# Tuning a nanobody against 2-C-methyl-D-erythritol 4-phosphate cytidylyltransferase

The target was 2-C-methyl-D-erythritol 4-phosphate cytidylyltransferase.

Target sequence: MGGDTPKQYLEVAGLSLLEHSLAALLAAPSIASVTIALHPQDGRAADIPLLQDPRVHTVIGGDERADSVLAALQDLANRASTDCWVLVHDAARPGLAPGDVERLVDAVTARQRGGILAEPVVDTVKRSDSNGCVAATLDRTELWRAQTPQMFPLGELIAAMSGALKEGLTVTDEASAMELAGQPVQLVAGAAANLKVTVPADLELVAWYLDRRAKGEEE

Starting nanobody, numbered sequentially along the chain: QVQLVESGGGLVQAGGSLRLSCAASGRITNFYVMAWFRQAPGKEREFVAAVLRDGDTKYADSVKGRFTISRDNAKNTVFLQMNSLKPEDTAVYYCAADLTVIDEERPEEYVYWGQGTQVTVSS

This is the structural model for those sequences.
């Protein structure tokens, strides 16, 4: 991640994005362990107290996001049955609520079908042409913005991601790998607070959500 | 676990009104969709109305204009206001809910169900 402070180590309310994301996962009763993929040259993880939790494991990640996810999945497979369910979460989504993790788990286990947190698109969506002009207004009534966690059977997700990478296919999230493998993916409504931090303004927004949660003003 | 409990059913004369409610309790809150279905003796369960978490609603053609569905997300409760009731509305009314995006009109896609409440409309 970046040449200065990697995004996952940016701080909100005294904790890094990684720490917030990890804490949310560890607070969810259904989560038995967390595996974190770290950059080979990461010098910051050792200073994080939550990594002392016996449920937390670390592995060396790869060159791209998909490689890092696969490394973590393969490490988990050394400790767990490939029949178990795995959730994959972006460290840059610090606003995850433990209750939403549980809702995702409940939805997935009720049907035994993989699923993701997601939000419906509320804004009008435009498709551009090659000249940077509007080509069309898309019907947004069935469009959703994907979030994480994304939850799938461990063995199936490893196979889907490995297959997509070997074929040189683009994998933007875990669901897309499962879709390429022909597997169904459920949509479970997530929260606005579970935004991905990508620009500086996102830090201020997620800080607001986290502050209100701490004061009991938001679920 | 999750429990859906219907109330408000009963006997009413044609042209009358009833208000059904269904309270969800247990570990799960914030259902994405909550809905009402009904089943008359000897018939299959049929869709009545659904409401999404954001307030969007859908109605069966047979009840449109007479029934109003609403929900109170804070209390995990869905309501069905039934006006201008007809004998054909006589049925057991079931509350249903789900956490995921589904086809609201298909009962087989809902995971959570109540026990039902009897509505009888006399002529």
């Amino acid at each position: 991640m970046g040449g200065d402070t990697p995004k996952q180590y940016l701080e909100v309310a005294g904790l890094s994005l990684l720490e917030h994301s990890l804490a949310a996962l560890l607070a969810a009763p259904s989560i038995a362990s967390v595996t974190i993929a770290l950059h080979p040259q990461d010098g910051r993880a050792a200073d994080i107290p939550l990594l002392q939790d016996p449920r937390v494991h670390t592995v060396i990640g790869g060159d791209e996001r998909a490689d890092s996810v696969l490394a973590a999945l393969q490490d988990l497979a050394n400790r767990a049955s490939t029949d178990c369910w795995v959730l994959v979460h972006d460290a840059a989504r610090p606003g995850l609520a433990p209750g939403d993790v549980e809702r995702l788990v409940d939805a997935v286990t009720a049907r035994q079908r993989g699923g993701i947190l997601a939000e419906p698109v509320v804004d009008t969506v435009k498709r551009s042409d090659s000249n940077g002009c509007v080509a069309a207004t898309l019907d947004r009534t069935e469009l959703w913005r994907a979030q994480t966690p994304q939850m799938f059977p461990l063995g199936e997700l490893i196979a889907a991601m490995s297959g997509a990478l070997k074929e040189g296919l683009t994998v933007t999230d875990e669901a897309s790998a499962m879709e390429l493998a022909g597997q169904p993916v459920q949509l479970v409504a997530g929260a606005a607070a579970n935004l991905k931090v990508t620009v500086p303004a996102d830090l201020e927004l997620v800080a607001w959500y986290l502050d209100r949660r701490a004061k009991g003003e938001e679920e | 676990q999750v429990q859906l409990v219907e109330s408000g059913g009963g006997l009413v004369q044609a042209g009358g009104s009833l208000r059904l409610s269904c309270a969800a309790s247990g570990r799960i809150t914030n259902f994405y969709v909550m809905a009402w279905f009904r089943q008359a003796p000897g018939k299959e369960r049929e869709f009545v109305a659904a409401v999404l978490r954001d307030g969007d609603t859908k109605y069966a053609d047979s009840v449109k204009g007479r029934f109003t569905i609403s929900r109170d997300n804070a209390k995990n409760t869905v309501f069905l206001q039934m006006n201008s009731l007809k004998p054909e509305d006589t049925a057991v009314y079931y509350c249903a809910a789900d956490l995921t995006v589904i086809d609201e009109e298909r009962p087989e896609e809902y995971v959570y169900w109540g026990q039902g409440t009897q509505v009888t409309v006399s002529s």

All structures and binding outcomes described here were predicted by computer rather than measured.

## The loops facing target Asp106, Arg111 and Trp144

Variant 1 changed the binder's isoleucine 28 to arginine in CDR1 and threonine 100 to proline in CDR3. Ile28 had rested against target Asp106, while Thr100 had hydrogen-bonded to target Arg111 and touched target Gln186. The result was a predicted loss, so the starting design remained the parent, the best design so far. The variant had no reliable pose, and neither mutation could be singled out.

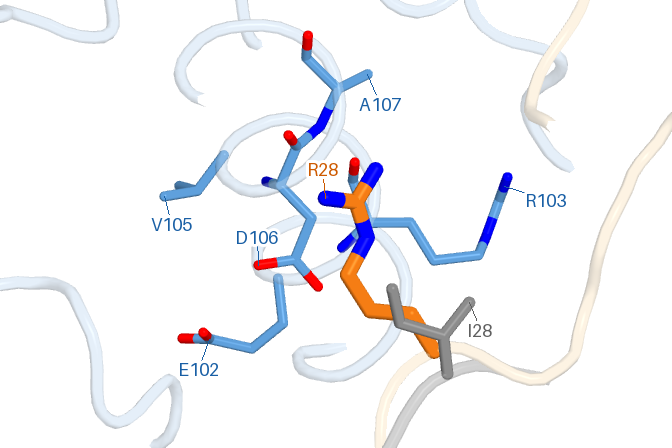
Isoleucine 28 to arginine is overlaid on the parent's pose near target Arg103 and Asp106, with the old side chain gray, the new one orange and target residues blue. Here and below, any dashes link polar atoms that lie close in one sampled model; a bond that most other predictions lack is treated as absent in the text.

Variant 2 changed aspartate 98 to tyrosine and glutamate 109 to aspartate. Both CDR3 residues had engaged target Arg111, Asp98 through a salt bridge and Glu109 through a backbone hydrogen bond. A predicted loss followed. The new contacts were uncertain, but removing the negative charge at position 98 was a plausible cause.

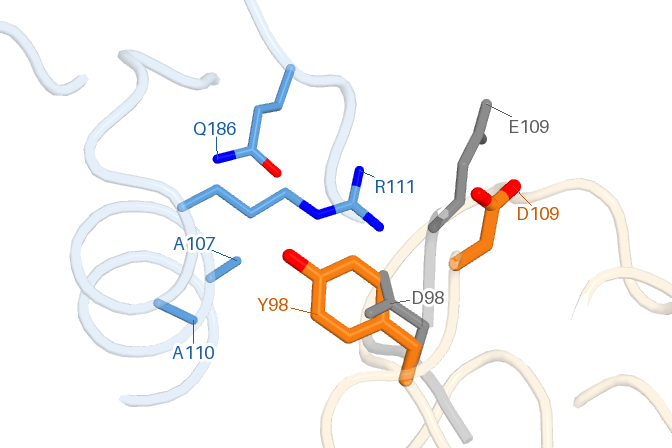
Aspartate 98 to tyrosine and glutamate 109 to aspartate are shown with target Ala110, Arg111 and Gln186.

Variant 3 combined valine 101 to phenylalanine with valine 111 to tryptophan. Val101 had lain against target Trp144 and Leu187, sharing a backbone hydrogen bond with the latter, and Val111 had touched target Arg111. The pair brought a predicted loss. No dependable pose emerged, though either aromatic ring may have been too bulky for a site that fitted valine.

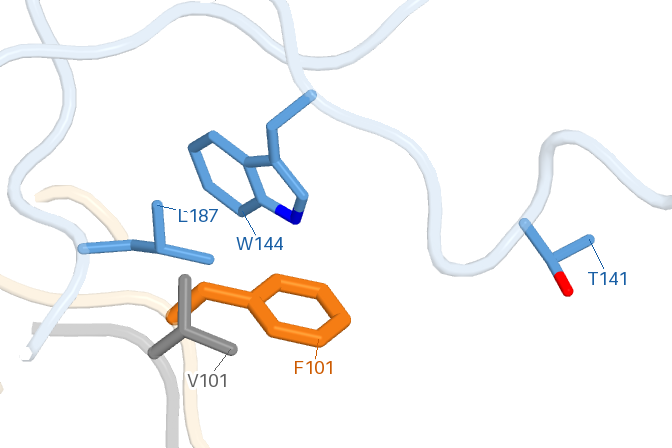
Valine 101 to phenylalanine is shown with target Thr141, Trp144 and Leu187.

Variant 4 changed leucine 99 to valine and tyrosine 110 to valine in CDR3. Leu99 had contacted target Asp106 and Ala107, whereas Tyr110 had no consistent partner on the target. This too was a predicted loss. With the binder's placement uncertain, the contacts gave no explanation.

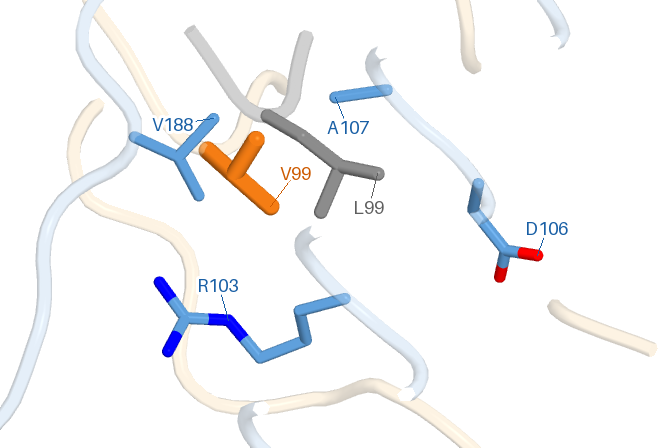
Leucine 99 to valine is shown with target Arg103, Asp106, Ala107 and Val188.

Variant 5 paired isoleucine 28 to arginine with valine 111 to tyrosine, replacing side chains that had touched target Asp106 and Arg111, respectively. The outcome was a predicted loss, without a trustworthy pose. Arginine at position 28 might have been repelled by nearby target Arg103, which would also fit variant 1, but it was never tested alone.

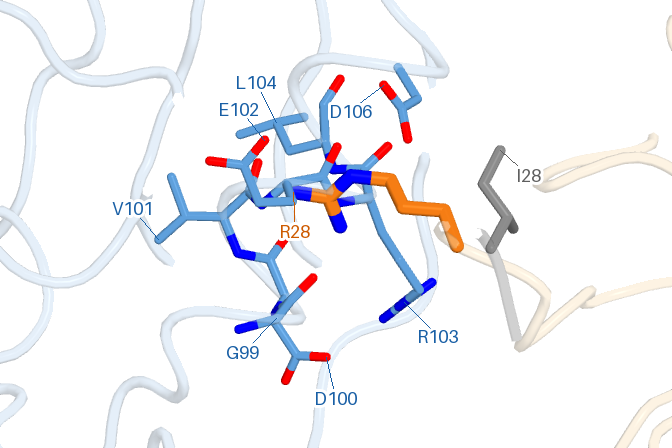
Isoleucine 28 to arginine is overlaid on the parent's pose beside target Glu102, Arg103 and Asp106.

## CDR3 beside target Arg111 and Gln186

Variant 6 changed only aspartate 98 to histidine, at the salt bridge with target Arg111. It gave a predicted loss. Although the complex could not be modelled with confidence, the result suggested that a mostly neutral histidine was a poor substitute for a carboxylate opposite a positive arginine.

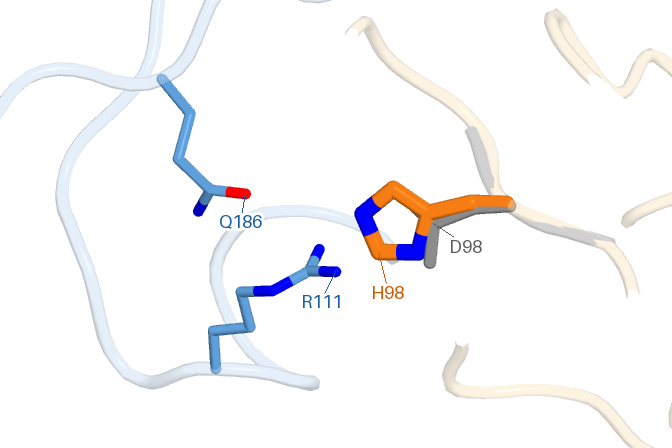
Aspartate 98 to histidine is overlaid on the parent's pose near target Arg111 and Gln186.

Variant 7 changed threonine 100 to valine, replacing the residue that had hydrogen-bonded to target Arg111 and leaned on target Gln186. This produced a predicted gain, and the variant became the parent. Val100 kept the Gln186 contact without the hydrogen bond. Elsewhere, binder Arg53 gained a hydrogen bond to the backbone of target Gly190, and binder Tyr32 lost contact with target Ala189. Valine has nearly the shape of threonine, with a methyl in place of the hydroxyl, so the site probably rewarded nonpolar packing more than the polar bond.

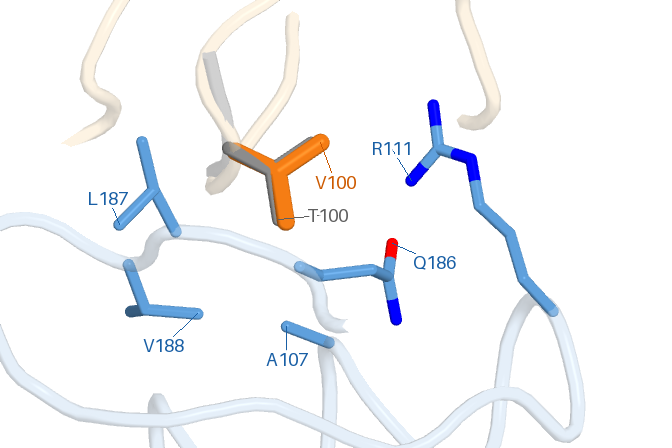
Threonine 100 to valine is shown with target Ala107, Arg111, Gln186 and Val188.

Variant 8 changed aspartate 98 to glutamine and isoleucine 102 to leucine. Asp98 had paired with target Arg111, which Ile102 had only grazed. The predicted loss was large, and no reliable pose was found. The broken charge pair was again a likely factor, although Leu102 could have contributed.

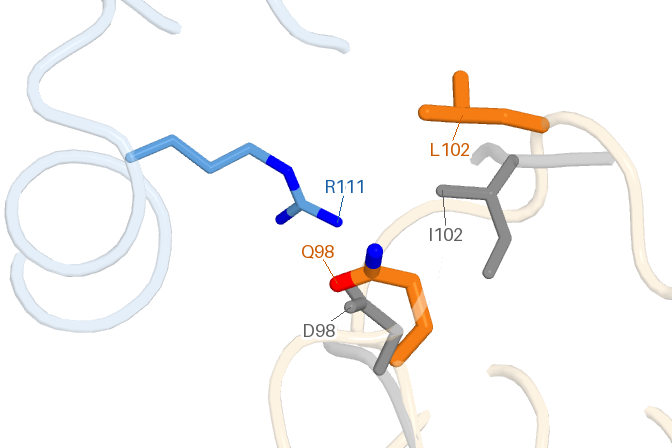
Aspartate 98 to glutamine and isoleucine 102 to leucine are overlaid on the parent's pose beside target Arg111.

## The surface around target Arg103 and Ala189, and the outer part of CDR3

Variant 9 changed isoleucine 28 to valine and leucine 99 to serine. Both old residues had touched target Asp106, and Leu99 had also met target Ala107. A predicted gain made this the new parent. Val28 lay against target Arg103 and Asp106, while Ser99 touched target Arg103 and formed a backbone-to-backbone hydrogen bond with target Ala189.

In addition, binder Arg27 hydrogen-bonded to target Ser30, binder Tyr32 regained target Ala189, and binder Val100 reached target Arg111. The smaller side chains may have let the loops settle closer to the target, but their separate contributions were unknown.

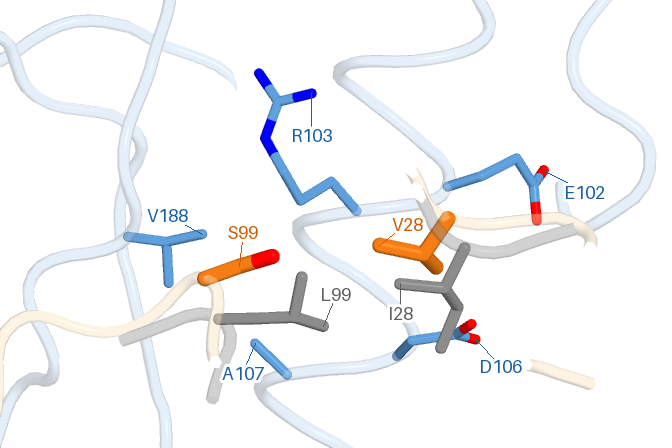
Isoleucine 28 to valine and leucine 99 to serine are shown with target Arg103, Asp106 and Ala107.

Variant 10 changed arginine 53 to tryptophan in CDR2. Arg53 had hydrogen-bonded to the backbone of target Gly190 while sitting near the like charge of target Arg103. A large predicted loss resulted, with the binding arrangement unresolved. Any relief of charge repulsion was apparently outweighed, perhaps by the bulk of the rigid ring or by the missing hydrogen bond.

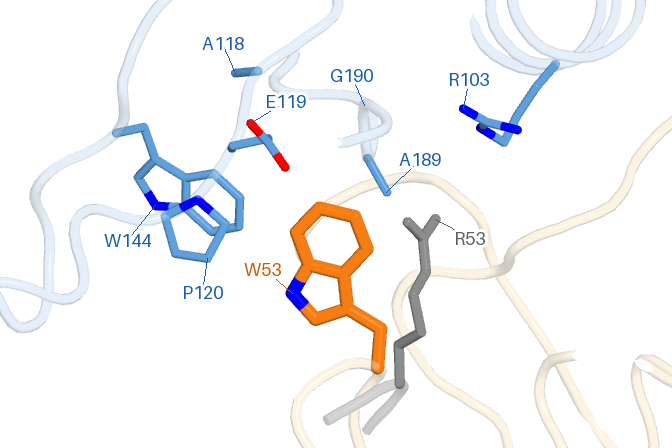
Arginine 53 to tryptophan is shown with target Arg103, Trp144, Ala189 and Gly190.

Variant 11 changed glutamate 104 to tryptophan, at a CDR3 position that had made no lasting contact with the target. It registered a predicted loss. Trp104 found no steady partner either, so the contacts did not explain the result.

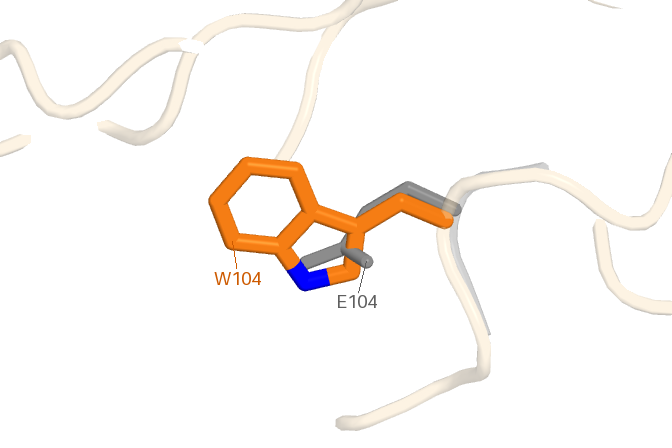
Glutamate 104 to tryptophan is shown with no target residue close enough to be drawn.

Variant 12 combined arginine 53 to tryptophan with valine 100 to threonine. Arg53 had bonded to target Gly190, and Val100 had pressed against target Arg111 and Gln186. The combination suffered a large predicted loss and could not be placed reliably. Trp53 alone had already been very costly, so any added harm from restoring threonine could not be judged.

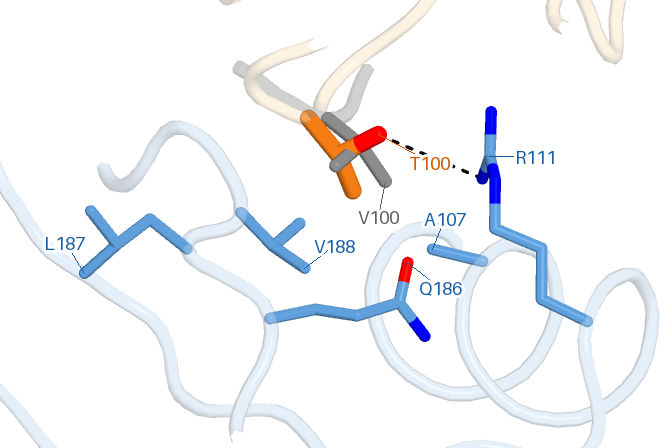
Valine 100 to threonine is shown with target Ala107, Arg111 and Gln186.

Variant 13 changed tyrosine 32 to leucine in CDR1 and serine 99 to glutamine in CDR3. Tyr32 had rested on target Trp144 and Ala189, and Ser99 had touched target Arg103 and bonded to the backbone of target Ala189. There was a large predicted loss, and the new contacts were uncertain. Leucine may have failed to replace the aromatic packing, or glutamine may have crowded the backbone pairing.

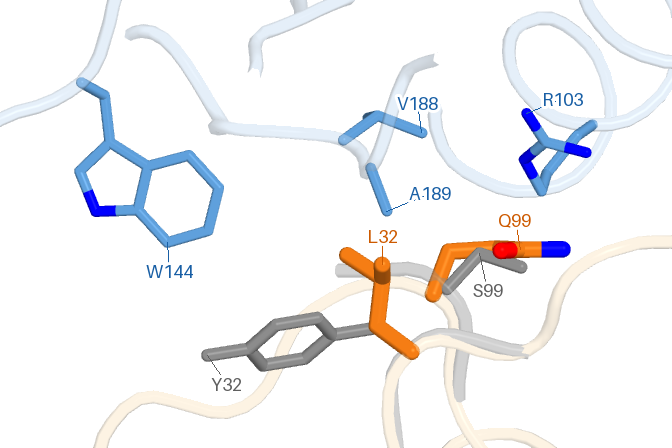
Tyrosine 32 to leucine and serine 99 to glutamine are overlaid on the parent's pose near target Arg103, Trp144 and Ala189.

## The base of CDR3 opposite target Asp106

Variant 14 changed tyrosine 112 to glycine, removing a ring that had just brushed target Asp106. Predicted binding was essentially unchanged, and the parent was kept. Gly112 made no steady target contact. Binder Arg27 gained packing against target Glu102, while binder Tyr32 and Val111 lost contact with target Ala189 and Ala110, respectively. The tyrosine ring therefore seemed to contribute little overall.

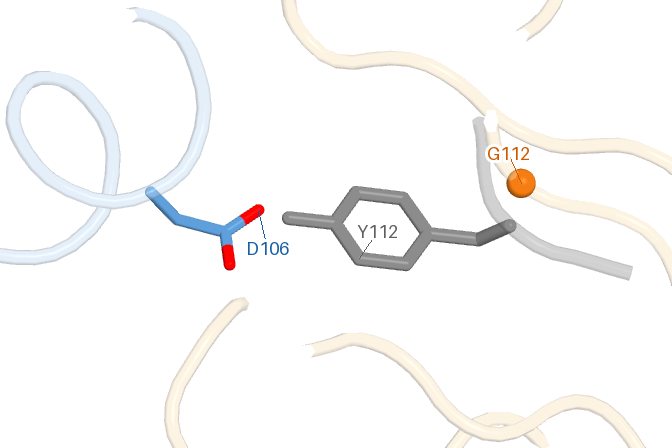
Tyrosine 112 to glycine is shown with target Asp106.

Variant 15 joined glutamate 104 to tryptophan with tyrosine 112 to histidine. Glu104 had lacked a regular target partner, and Tyr112 had scarcely reached target Asp106. Together they yielded a predicted gain, and both were carried forward. His112 packed against target Asp106 and hydrogen-bonded to it, binder Arg27 added packing against target Glu102, and Trp104 still had no stable contact. Since Trp104 alone had been unfavorable in the same parent, the histidine's bond to the carboxylate was the likelier explanation, although His112 was never tested alone.

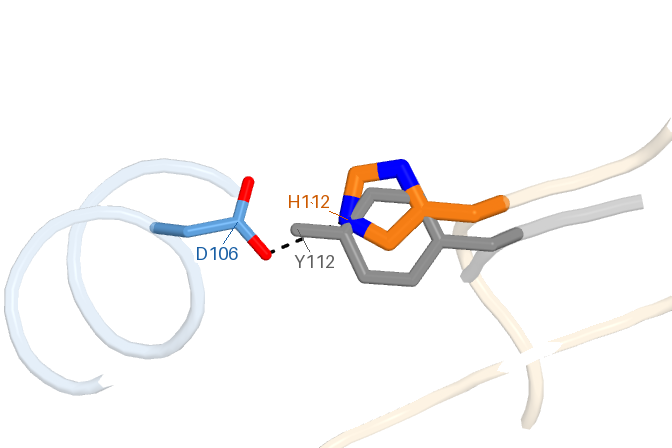
Tyrosine 112 to histidine is shown with target Asp106.

## CDR1 and CDR3 along the target's Ala189 loop

Variant 16 changed asparagine 30 to tryptophan in CDR1. In the parent, Asn30 had made only glancing contact with target Arg103 and Glu219. The mutation delivered a predicted gain and entered the parent. Trp30 spread across target Arg103, Ala189 and Gly190, while binder Arg53 lost its hydrogen bond to that glycine. The broad ring, a type that often associates well with arginine, probably covered enough new surface to outweigh the lost bond.

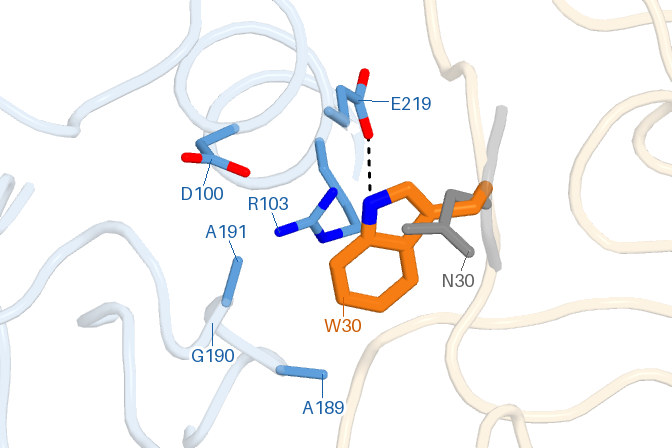
Asparagine 30 to tryptophan is shown with target Arg103, Ala189, Gly190 and Glu219.

Variant 17 changed serine 99 to proline and isoleucine 102 to asparagine. Ser99 had contacted target Arg103 and paired with the backbone of target Ala189, while Ile102 had lightly touched target Arg111. A large predicted loss left the parent in place. No convincing pose was obtained, but proline lacks a backbone amide hydrogen and restricts loop shape, so it may have disrupted the pairing. An effect of Asn102 could not be excluded.

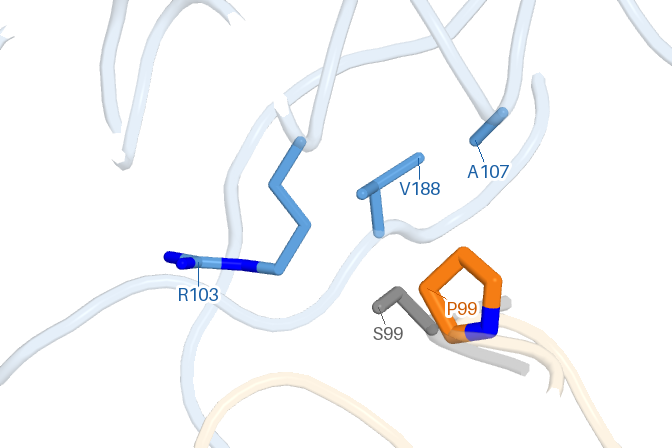
Serine 99 to proline is overlaid on the parent's pose near target Arg103, Ala107 and Val188.

## The whole interface

The best design was variant 16, a large predicted gain over the start, with a confidently modelled interface. It carried isoleucine 28 to valine, asparagine 30 to tryptophan, leucine 99 to serine, threonine 100 to valine, glutamate 104 to tryptophan and tyrosine 112 to histidine.

Final sequence: QVQLVESGGGLVQAGGSLRLSCAASGRVTWFYVMAWFRQAPGKEREFVAAVLRDGDTKYADSVKGRFTISRDNAKNTVFLQMNSLKPEDTAVYYCAADSVVIDWERPEEYVHWGQGTQVTVSS

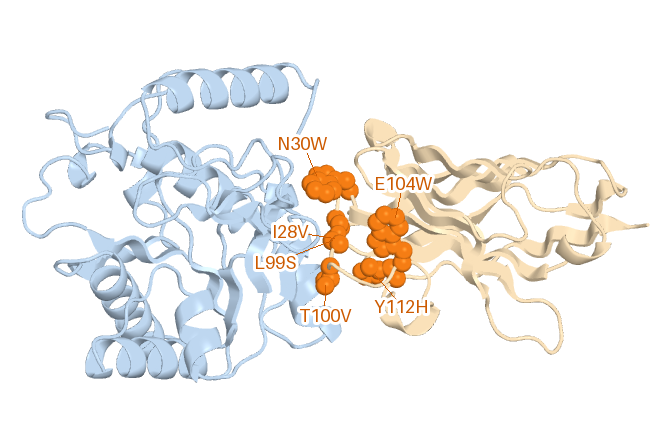
The final complex is shown with the target pale blue, the binder pale orange and the side chains that differ from the start as orange spheres.

Along the target's helix, the predictions favored complementary polar groups: binder Asp98 opposite target Arg111, binder Arg27 opposite target Glu102, and a hydrogen-bonding His112 beside target Asp106. Compact valines at binder positions 28, 100 and 111 supplied the surrounding packing, and binder Glu109 kept its backbone hydrogen bond with target Arg111.

On the neighboring strands and loop, the predictions favored a small Ser99 and a compact Val101 in the binder, whose backbones paired with target Ala189 and Leu187. Aromatic side chains suited binder position 30, over target Arg103 and Gly190, and position 32, against target Trp144. Binder Trp104 had no demonstrated benefit of its own.

The clearest changes to avoid were removing the binder's negative charge at position 98 and placing tryptophan at 53. On the weaker evidence of paired mutations, the predictions also disfavored arginine at 28, leucine at 32, valine or glutamine at 99, proline at 99 or 100, and aromatic rings at 101 or 111.